# Fitting a helical minibinder to PSF1

A surface that mixes hydrocarbon with charge poses a chemical problem: a binder must cover the nonpolar patches without stripping water from charged groups and leaving them unpaired. The site studied here, on the DNA replication complex GINS protein PSF1 from Strongyloidea, was such a surface, mostly helical, with arginines among leucines and isoleucines. All structures and binding effects described here were model predictions, not experimental findings.

Target sequence: MPIDNENLEGVADQALLLLTQMKRNPDVMPPYNEEAMRACIAKMNELYNLNNECVTRLRSQGERASRELEALMICRNDALQHIRRCCLAYIHARAERIRSYRWRLGGVLPASIKVNAFIYAERIA

Starting binder, a two-helix design of 65 residues: MKTKKEIRKEIFKLIDELPDEVIKGFISGNPSFGENALSYGKIEQKVLNAMVEFIELEEKEEEKK

Backbone model:
Amino acid sequence: MPIDNENLEGVADQALLLLTQMKRNPDVMPPYNEEAMRACIAKMNELYNLNNECVTRLRSQGERASRELEALMICRNDALQHIRRCCLAYIHARAERIRSYRWRLGGVLPASIKVNAFIYAERIA
Amino acid sequence: MKTKKEIRKEIFKLIDELPDEVIKGFISGNPSFGENALSYGKIEQKVLNAMVEFIELEEKEEEKK
């Protein structure tokens, strides 16, 4: 099982994609990117489980903690929290954009709402 | 069968709940990241579906004119 530093390269790329998608498309409501969100969640769980294994090893062995192991655990936690913050920001940005449409319900709604809702309905049905 | 007024009321209720579901989804714990993050997607889908239903009723009314 690889428990090394190369697991952290590009670890937040999917999370940054979520934010970039919202930032680059201010005029429309892009479909909820469930696939990227699931990938971010999977990476967060992976980092959490790897750190939990490290904590268990340190306690069960009774040995002095390796500086390298501790540094890796800190990096994993920082990456995990970064991904979490990006996912939260993505959800907040989407919620705020949808709330901005509320005042338009007595008028013409953006065409992108129809497209996005249709795409979601096809995926759910 | 829902009216446009009923659908608009439902949309406003669901929109007001969006921030609460985000907080709930990310506070509830590390092992449940998947469930927490995806709960927002379910609420958003309900809002978007209701908005489409509202739009479709408006289009039917315009066709009668």

Each design was made from, and compared with, the best one so far, called the working design. Edited residues always belonged to the binder, and the residues they touched to the target.

## The middle of helix 2 and the ends of helix 1

The first design changed arginine 8 to valine and glutamate 44 to tyrosine. Arg8, in helix 1, had rested on target Leu105, while Glu44, in helix 2, had formed a salt bridge with Arg94 and touched Ile98. Against the starting binder, the pair sharply lowered predicted affinity and was dropped. No reliable complex emerged. Losing the salt bridge was a plausible cause, though either edit could have contributed.

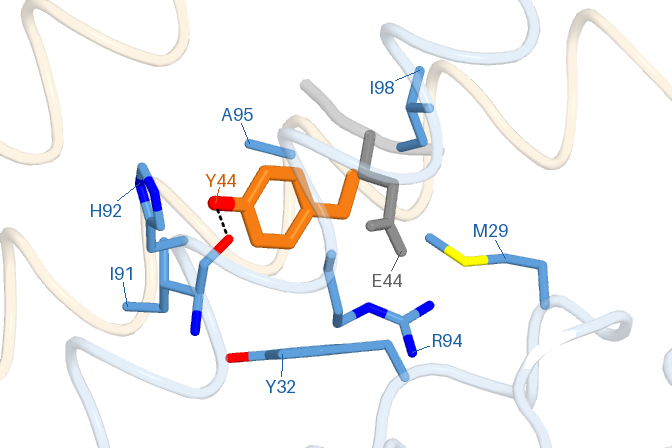
Glutamate 44 to tyrosine, with the old side chain gray, the new one orange, and target residues including Tyr32, Arg94 and Ile98 blue. These views use one predicted model apiece and draw its polar contacts as dashes; some don't hold up in repeat predictions, and the text doesn't count them.

Next came phenylalanine 26 to glutamate and serine 28 to arginine. Phe26, late in helix 1, had lain against target Arg84 and Leu88, with a backbone hydrogen bond to Arg84; Ser28, in the loop, had no lasting partner. The model estimated that the pair boosted binding, and it became the working design. Glu26 kept the hydrogen bond, Arg28 found no steady contact, and binder Phe33 gained Cys87 and Leu88. An acid may have suited this arginine-rich area, but neither edit was tested alone.

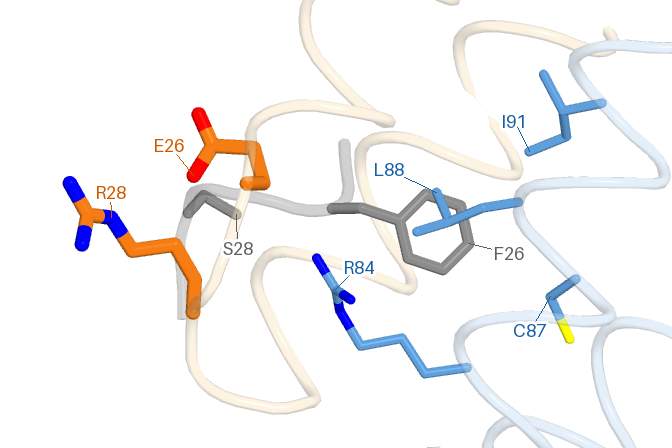
Phenylalanine 26 to glutamate and serine 28 to arginine, near target Arg84, Cys87, Leu88 and Ile91.

Isoleucine 23 to proline was paired with glutamate 44 to arginine. Ile23 had no regular target contact, whereas Glu44 bridged to Arg94. The prediction was greatly reduced binding, and both were discarded. The binder could not be placed confidently. Proline may have disrupted helix 1, and arginine would have faced a like charge.

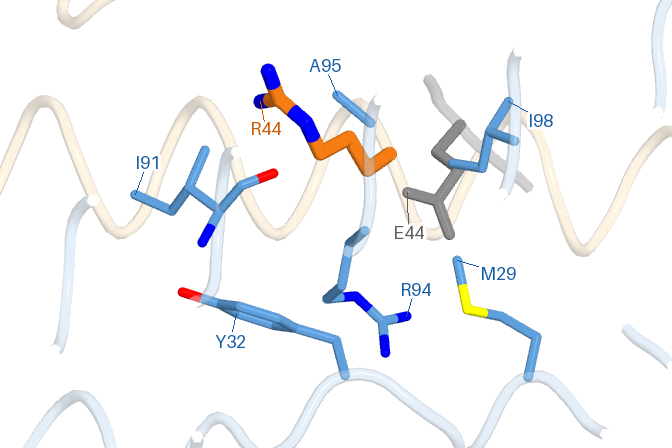
Glutamate 44 to arginine, beside target Tyr32, Arg94 and Ile98.

The following design combined glycine 25 to leucine with glutamate 58 to lysine. Gly25, in helix 1, had no stable contact, and Glu58, late in helix 2, only grazed target Gly106. The computed verdict was much better, and both edits were carried forward. Leu25 packed against Ile91 and made a backbone hydrogen bond with Arg84, while Lys58 hydrogen-bonded to the backbone of Gly107. Added nonpolar burial and a donor for exposed backbone could each have helped.

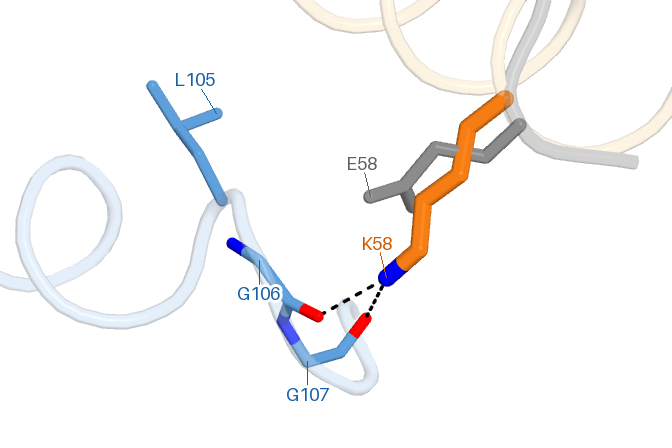
Glutamate 58 to lysine, beside target Leu105, Gly106 and Gly107.

## Along the target helix from Arg84 to Arg102

Leucine 18 to arginine was tried with glutamate 44 to glutamine. Leu18, in helix 1, had touched target Ile98, and Glu44 had touched Tyr32 and Ile98 besides pairing with Arg94. Relative to the working design, modelled affinity fell steeply, so neither was kept. The binder shifted, Arg18 had no steady partner, and Gln44 made hydrogen bonds to Arg94 and the Ile91 backbone. These apparently could not replace an ion pair and a nonpolar contact.

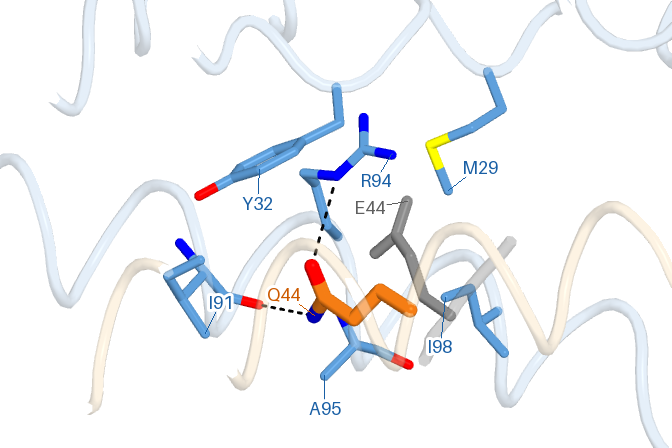
Glutamate 44 to glutamine, near target Ile91, Arg94 and Ile98.

Another design changed glutamate 44 to tryptophan and methionine 51 to tyrosine. Glu44 had been paired with target Arg94, and Met51, farther along helix 2, had touched Tyr101. The model estimated much weaker binding, and the design was set aside. Trp44 lay on Ala95, Ile98 and Arg99, and Tyr51 on Tyr101 and Leu105, but the binder moved and its Asp16 lost the salt bridge to Arg102. Aromatic bulk seemed a poor exchange for charge pairing.

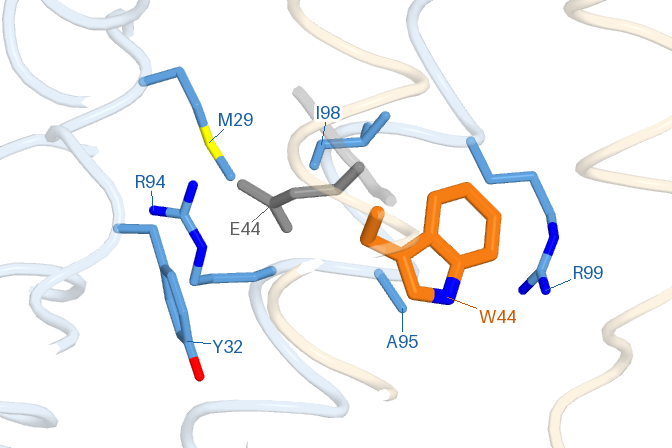
Glutamate 44 to tryptophan, among target Arg94, Ala95, Ile98 and Arg99.

Isoleucine 15 to methionine came with glutamate 26 to phenylalanine. In helix 1, Ile15 had lain on target Arg99 and Arg102, while Glu26 had touched Leu88 and hydrogen-bonded with Arg84 and His92. Predicted binding dropped heavily, and the working design stood. Met15 added Ile98, but Phe26 kept only Leu88. The lost hydrogen bonds may have mattered, consistent with the earlier gain when glutamate arrived, although both comparisons involved a second edit.

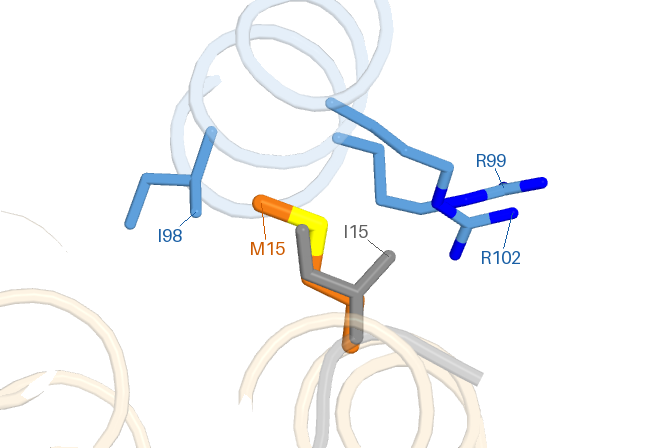
Isoleucine 15 to methionine, against target Ile98, Arg99 and Arg102.

## The nonpolar face of helix 2

Leucine 48 to phenylalanine altered a residue that had touched target Met29 and Ile98. The computed verdict was no real difference, and leucine stayed. Phe48 also reached Tyr101, Ala117 and Tyr120, but binder Val47 and Val52 lost contacts. The ring seemed to redistribute packing without improving it.

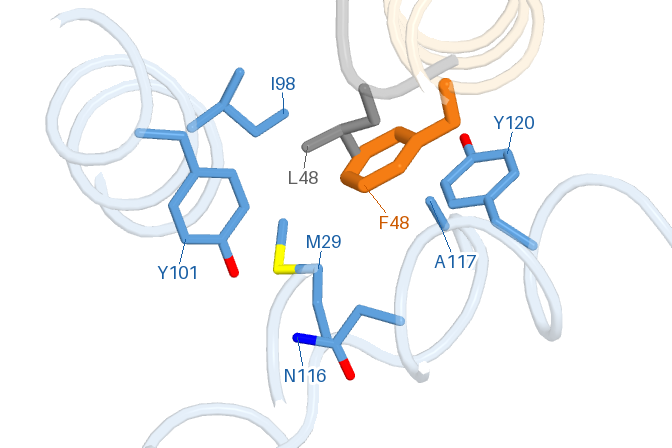
Leucine 48 to phenylalanine, among target Met29, Ile98, Tyr101, Ala117 and Tyr120.

Leucine 25 to glutamine was combined with phenylalanine 33 to lysine. Leu25 had covered target Ile91, and Phe33, early in helix 2, had nestled among Met44, Arg84, Cys87 and Leu88. Against the working design, expected affinity was far lower, and both were rejected. Neither new side chain held a target contact, probably because polar groups suited this largely nonpolar patch poorly.

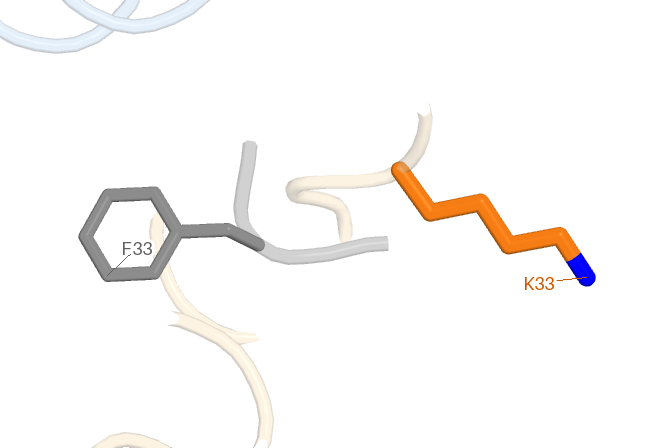
Phenylalanine 33 to lysine, with the old binder laid onto the new pose and no target residue close enough to draw.

## Around target Arg102 and Leu105

Phenylalanine 54 to tyrosine added a hydroxyl to a helix 2 ring that rested on target Leu105. The model estimated essentially unchanged binding, and the edit was not adopted. Tyr54 kept the packing and hydrogen-bonded to the Leu105 backbone. That bond may merely have replaced one to water, and some helix 1 contacts were lost.

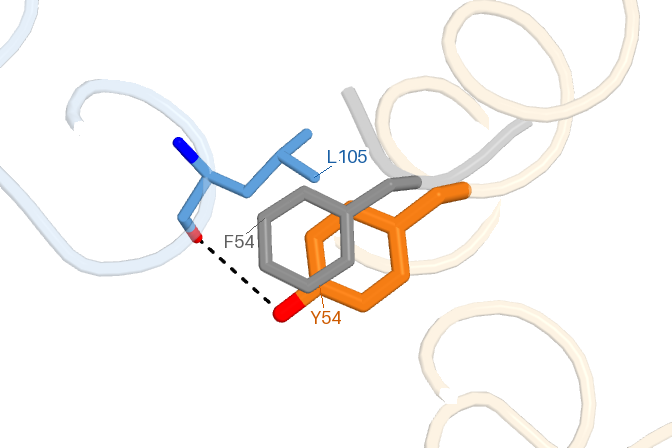
Phenylalanine 54 to tyrosine, beside target Leu105.

Phenylalanine 12 to aspartate replaced a helix 1 ring that had touched target Arg102, Trp103 and Leu105. Predicted binding stayed about level, and phenylalanine was retained. Asp12 formed a salt bridge with Arg102, which plausibly offset the lost packing.

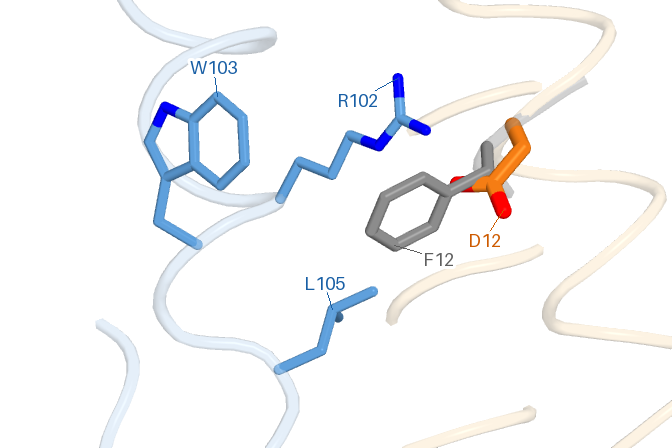
Phenylalanine 12 to aspartate, near target Arg102, Trp103 and Leu105.

Phenylalanine 12 to tyrosine was then joined with isoleucine 15 to arginine. Both original residues had touched target Arg102, and Ile15 also Arg99. The computed verdict was worse, and the pair was dropped. Tyr12 had no steady contact, Arg15 lay on Ile98 and Arg99, and binder Asp16 lost its bridge to Arg102. A positive charge among target arginines may have displaced the helix.

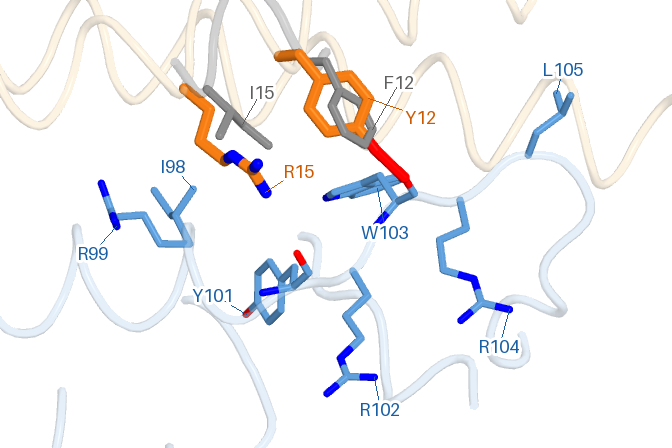
Isoleucine 15 to arginine and phenylalanine 12 to tyrosine, near target Ile98, Arg99, Arg102 and Trp103.

## Between target Tyr32 and Ile98

Glutamate 44 to glutamine was next made alone, neutralizing the partner of target Arg94 with little change in shape. With the working design as baseline, predicted affinity fell sharply, and glutamate stayed. Gln44 touched Ile98 and hydrogen-bonded to the Ile91 backbone, but the binder shifted, and its Ala37 and Tyr40 left Tyr32. This isolated edit suggested that the charge held helix 2 in register, which fitted the other replacements at this position.

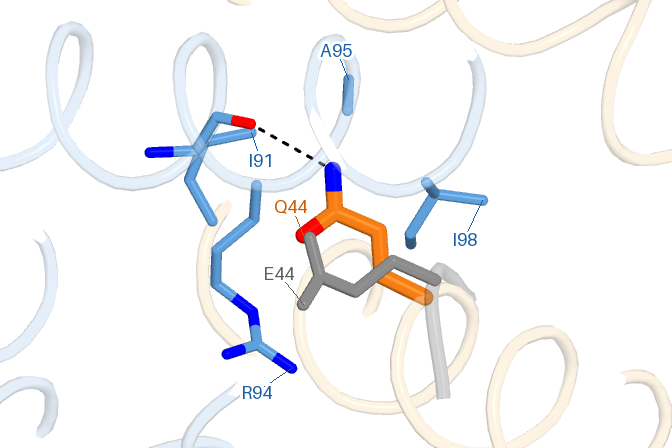
Glutamate 44 to glutamine, with the old binder laid onto the new pose, near target Ile91, Arg94 and Ile98.

Leucine 18 to histidine accompanied tyrosine 40 to glutamate. Leu18 had touched target Ile98; Tyr40, in helix 2, had lain against Tyr32 and Ile91 and hydrogen-bonded to the Ala95 backbone. The model estimated severely diminished binding, and neither was kept. It gave no trustworthy arrangement, perhaps because both edits made central packing residues more polar.

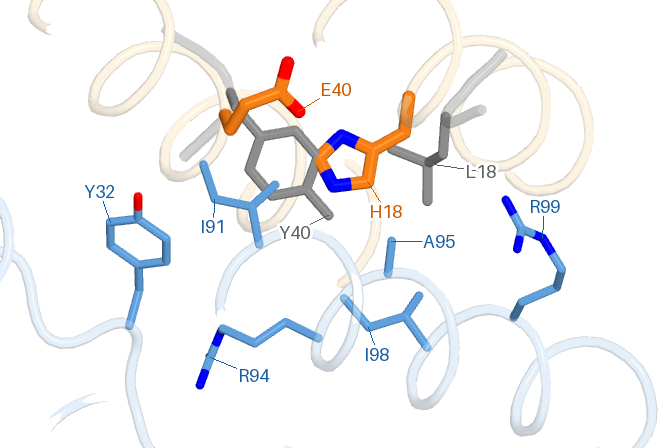
Tyrosine 40 to glutamate and leucine 18 to histidine, near target Tyr32, Ile91, Ala95 and Ile98.

## Helix 2 and the connecting loop

Isoleucine 55 to glutamine changed a helix 2 residue that had touched target Leu109 and Lys114. Predicted binding was enhanced, and this became the working design. Gln55 still packed on Leu109 and added a hydrogen bond to the Leu105 backbone. An amide probably suited this loop edge, although contacts elsewhere changed too.

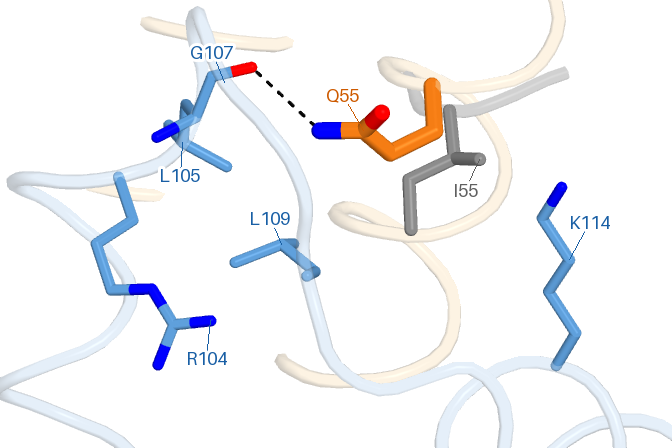
Isoleucine 55 to glutamine, near target Leu105, Gly107, Leu109 and Lys114.

Glycine 41 to alanine was paired with leucine 48 to phenylalanine. In helix 2, Gly41 had brushed target Tyr32, and Leu48 had touched Met29, Ile98 and Ile113. The computed verdict was worse, so both were left behind. Ala41 pressed on Tyr32, and Phe48 kept leucine's partners. Since phenylalanine alone had been neutral in an earlier working design, crowding by the new methyl was a possible cause.

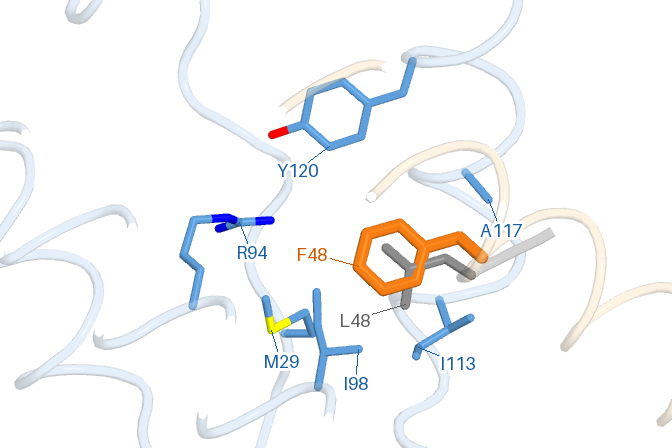
Leucine 48 to phenylalanine, among target Met29, Ile98 and Ile113.

Asparagine 30 to leucine altered a loop residue with no lasting target contact. It lowered modelled affinity relative to the working design and was not retained. Leu30 reached target Met44, Tyr48 and Leu80, so its contacts did not explain the decline; asparagine may have suited the loop's shape better.

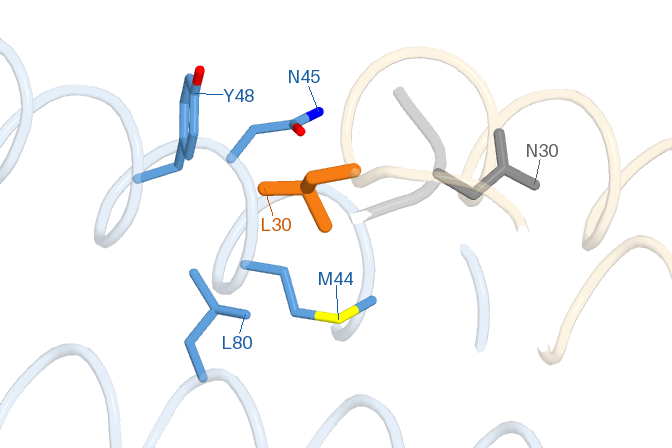
Asparagine 30 to leucine, with the old binder laid onto the new pose, near target Met44, Tyr48 and Leu80.

Phenylalanine 33 to tyrosine was tried with glutamate 44 to lysine. Phe33 had touched target Met44, Arg84 and Cys87, and Glu44 had bridged to Arg94. The model estimated far weaker binding, and both were discarded. No dependable complex formed. Charge reversal was the likelier cause, leaving the hydroxyl's effect unknown.

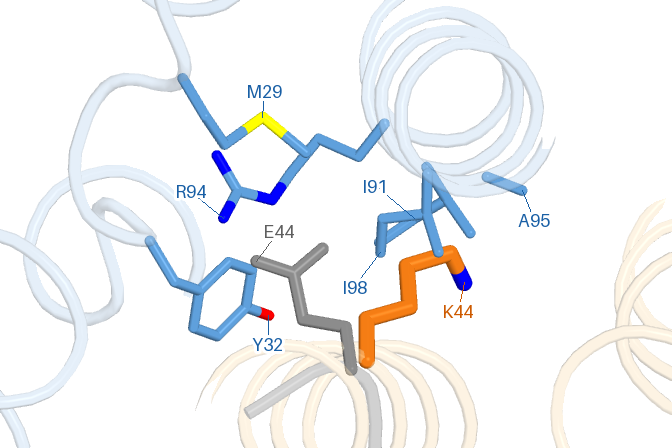
Glutamate 44 to lysine, beside target Tyr32, Arg94 and Ile98.

## The whole interface

The best design carried phenylalanine 26 to glutamate, serine 28 to arginine, glycine 25 to leucine, glutamate 58 to lysine and isoleucine 55 to glutamine. It was predicted to bind far better than the starting binder, with a confidently modelled interface.

Final sequence: MKTKKEIRKEIFKLIDELPDEVIKLEIRGNPSFGENALSYGKIEQKVLNAMVEFQELKEKEEEKK

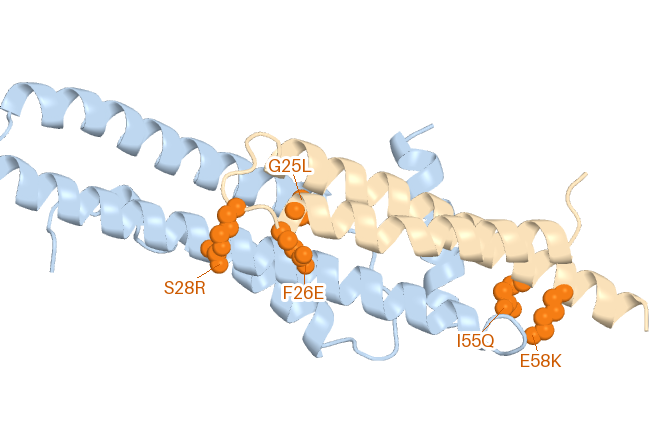
The final complex, with the target pale blue, the binder pale orange, and side chains that differ from the start as orange spheres.

The predictions most clearly favored a negative charge at binder position 44, opposite target Arg94. Around it they favored nonpolar or aromatic packing: binder Leu18 on target Ile98, Leu25 on Ile91, Phe33 on Met44 and Cys87, and Tyr40 on Tyr32 and Ile91, though this evidence came from paired edits. At the target loop from Leu105 to Gly107, they favored flexible hydrogen-bond donors, namely binder Gln55 and probably Lys58. Glutamate seemed preferable to phenylalanine at binder position 26, while aspartate at 12, phenylalanine at 48 and tyrosine at 54 were each tolerated alone.

The predictions argued against neutralizing or reversing the binder's charge at 44, making its packing residues polar, or placing arginine at 15 or 18 near the target's own arginines. Extra nonpolar contact, as with leucine at binder position 30, was no guarantee of better predicted binding.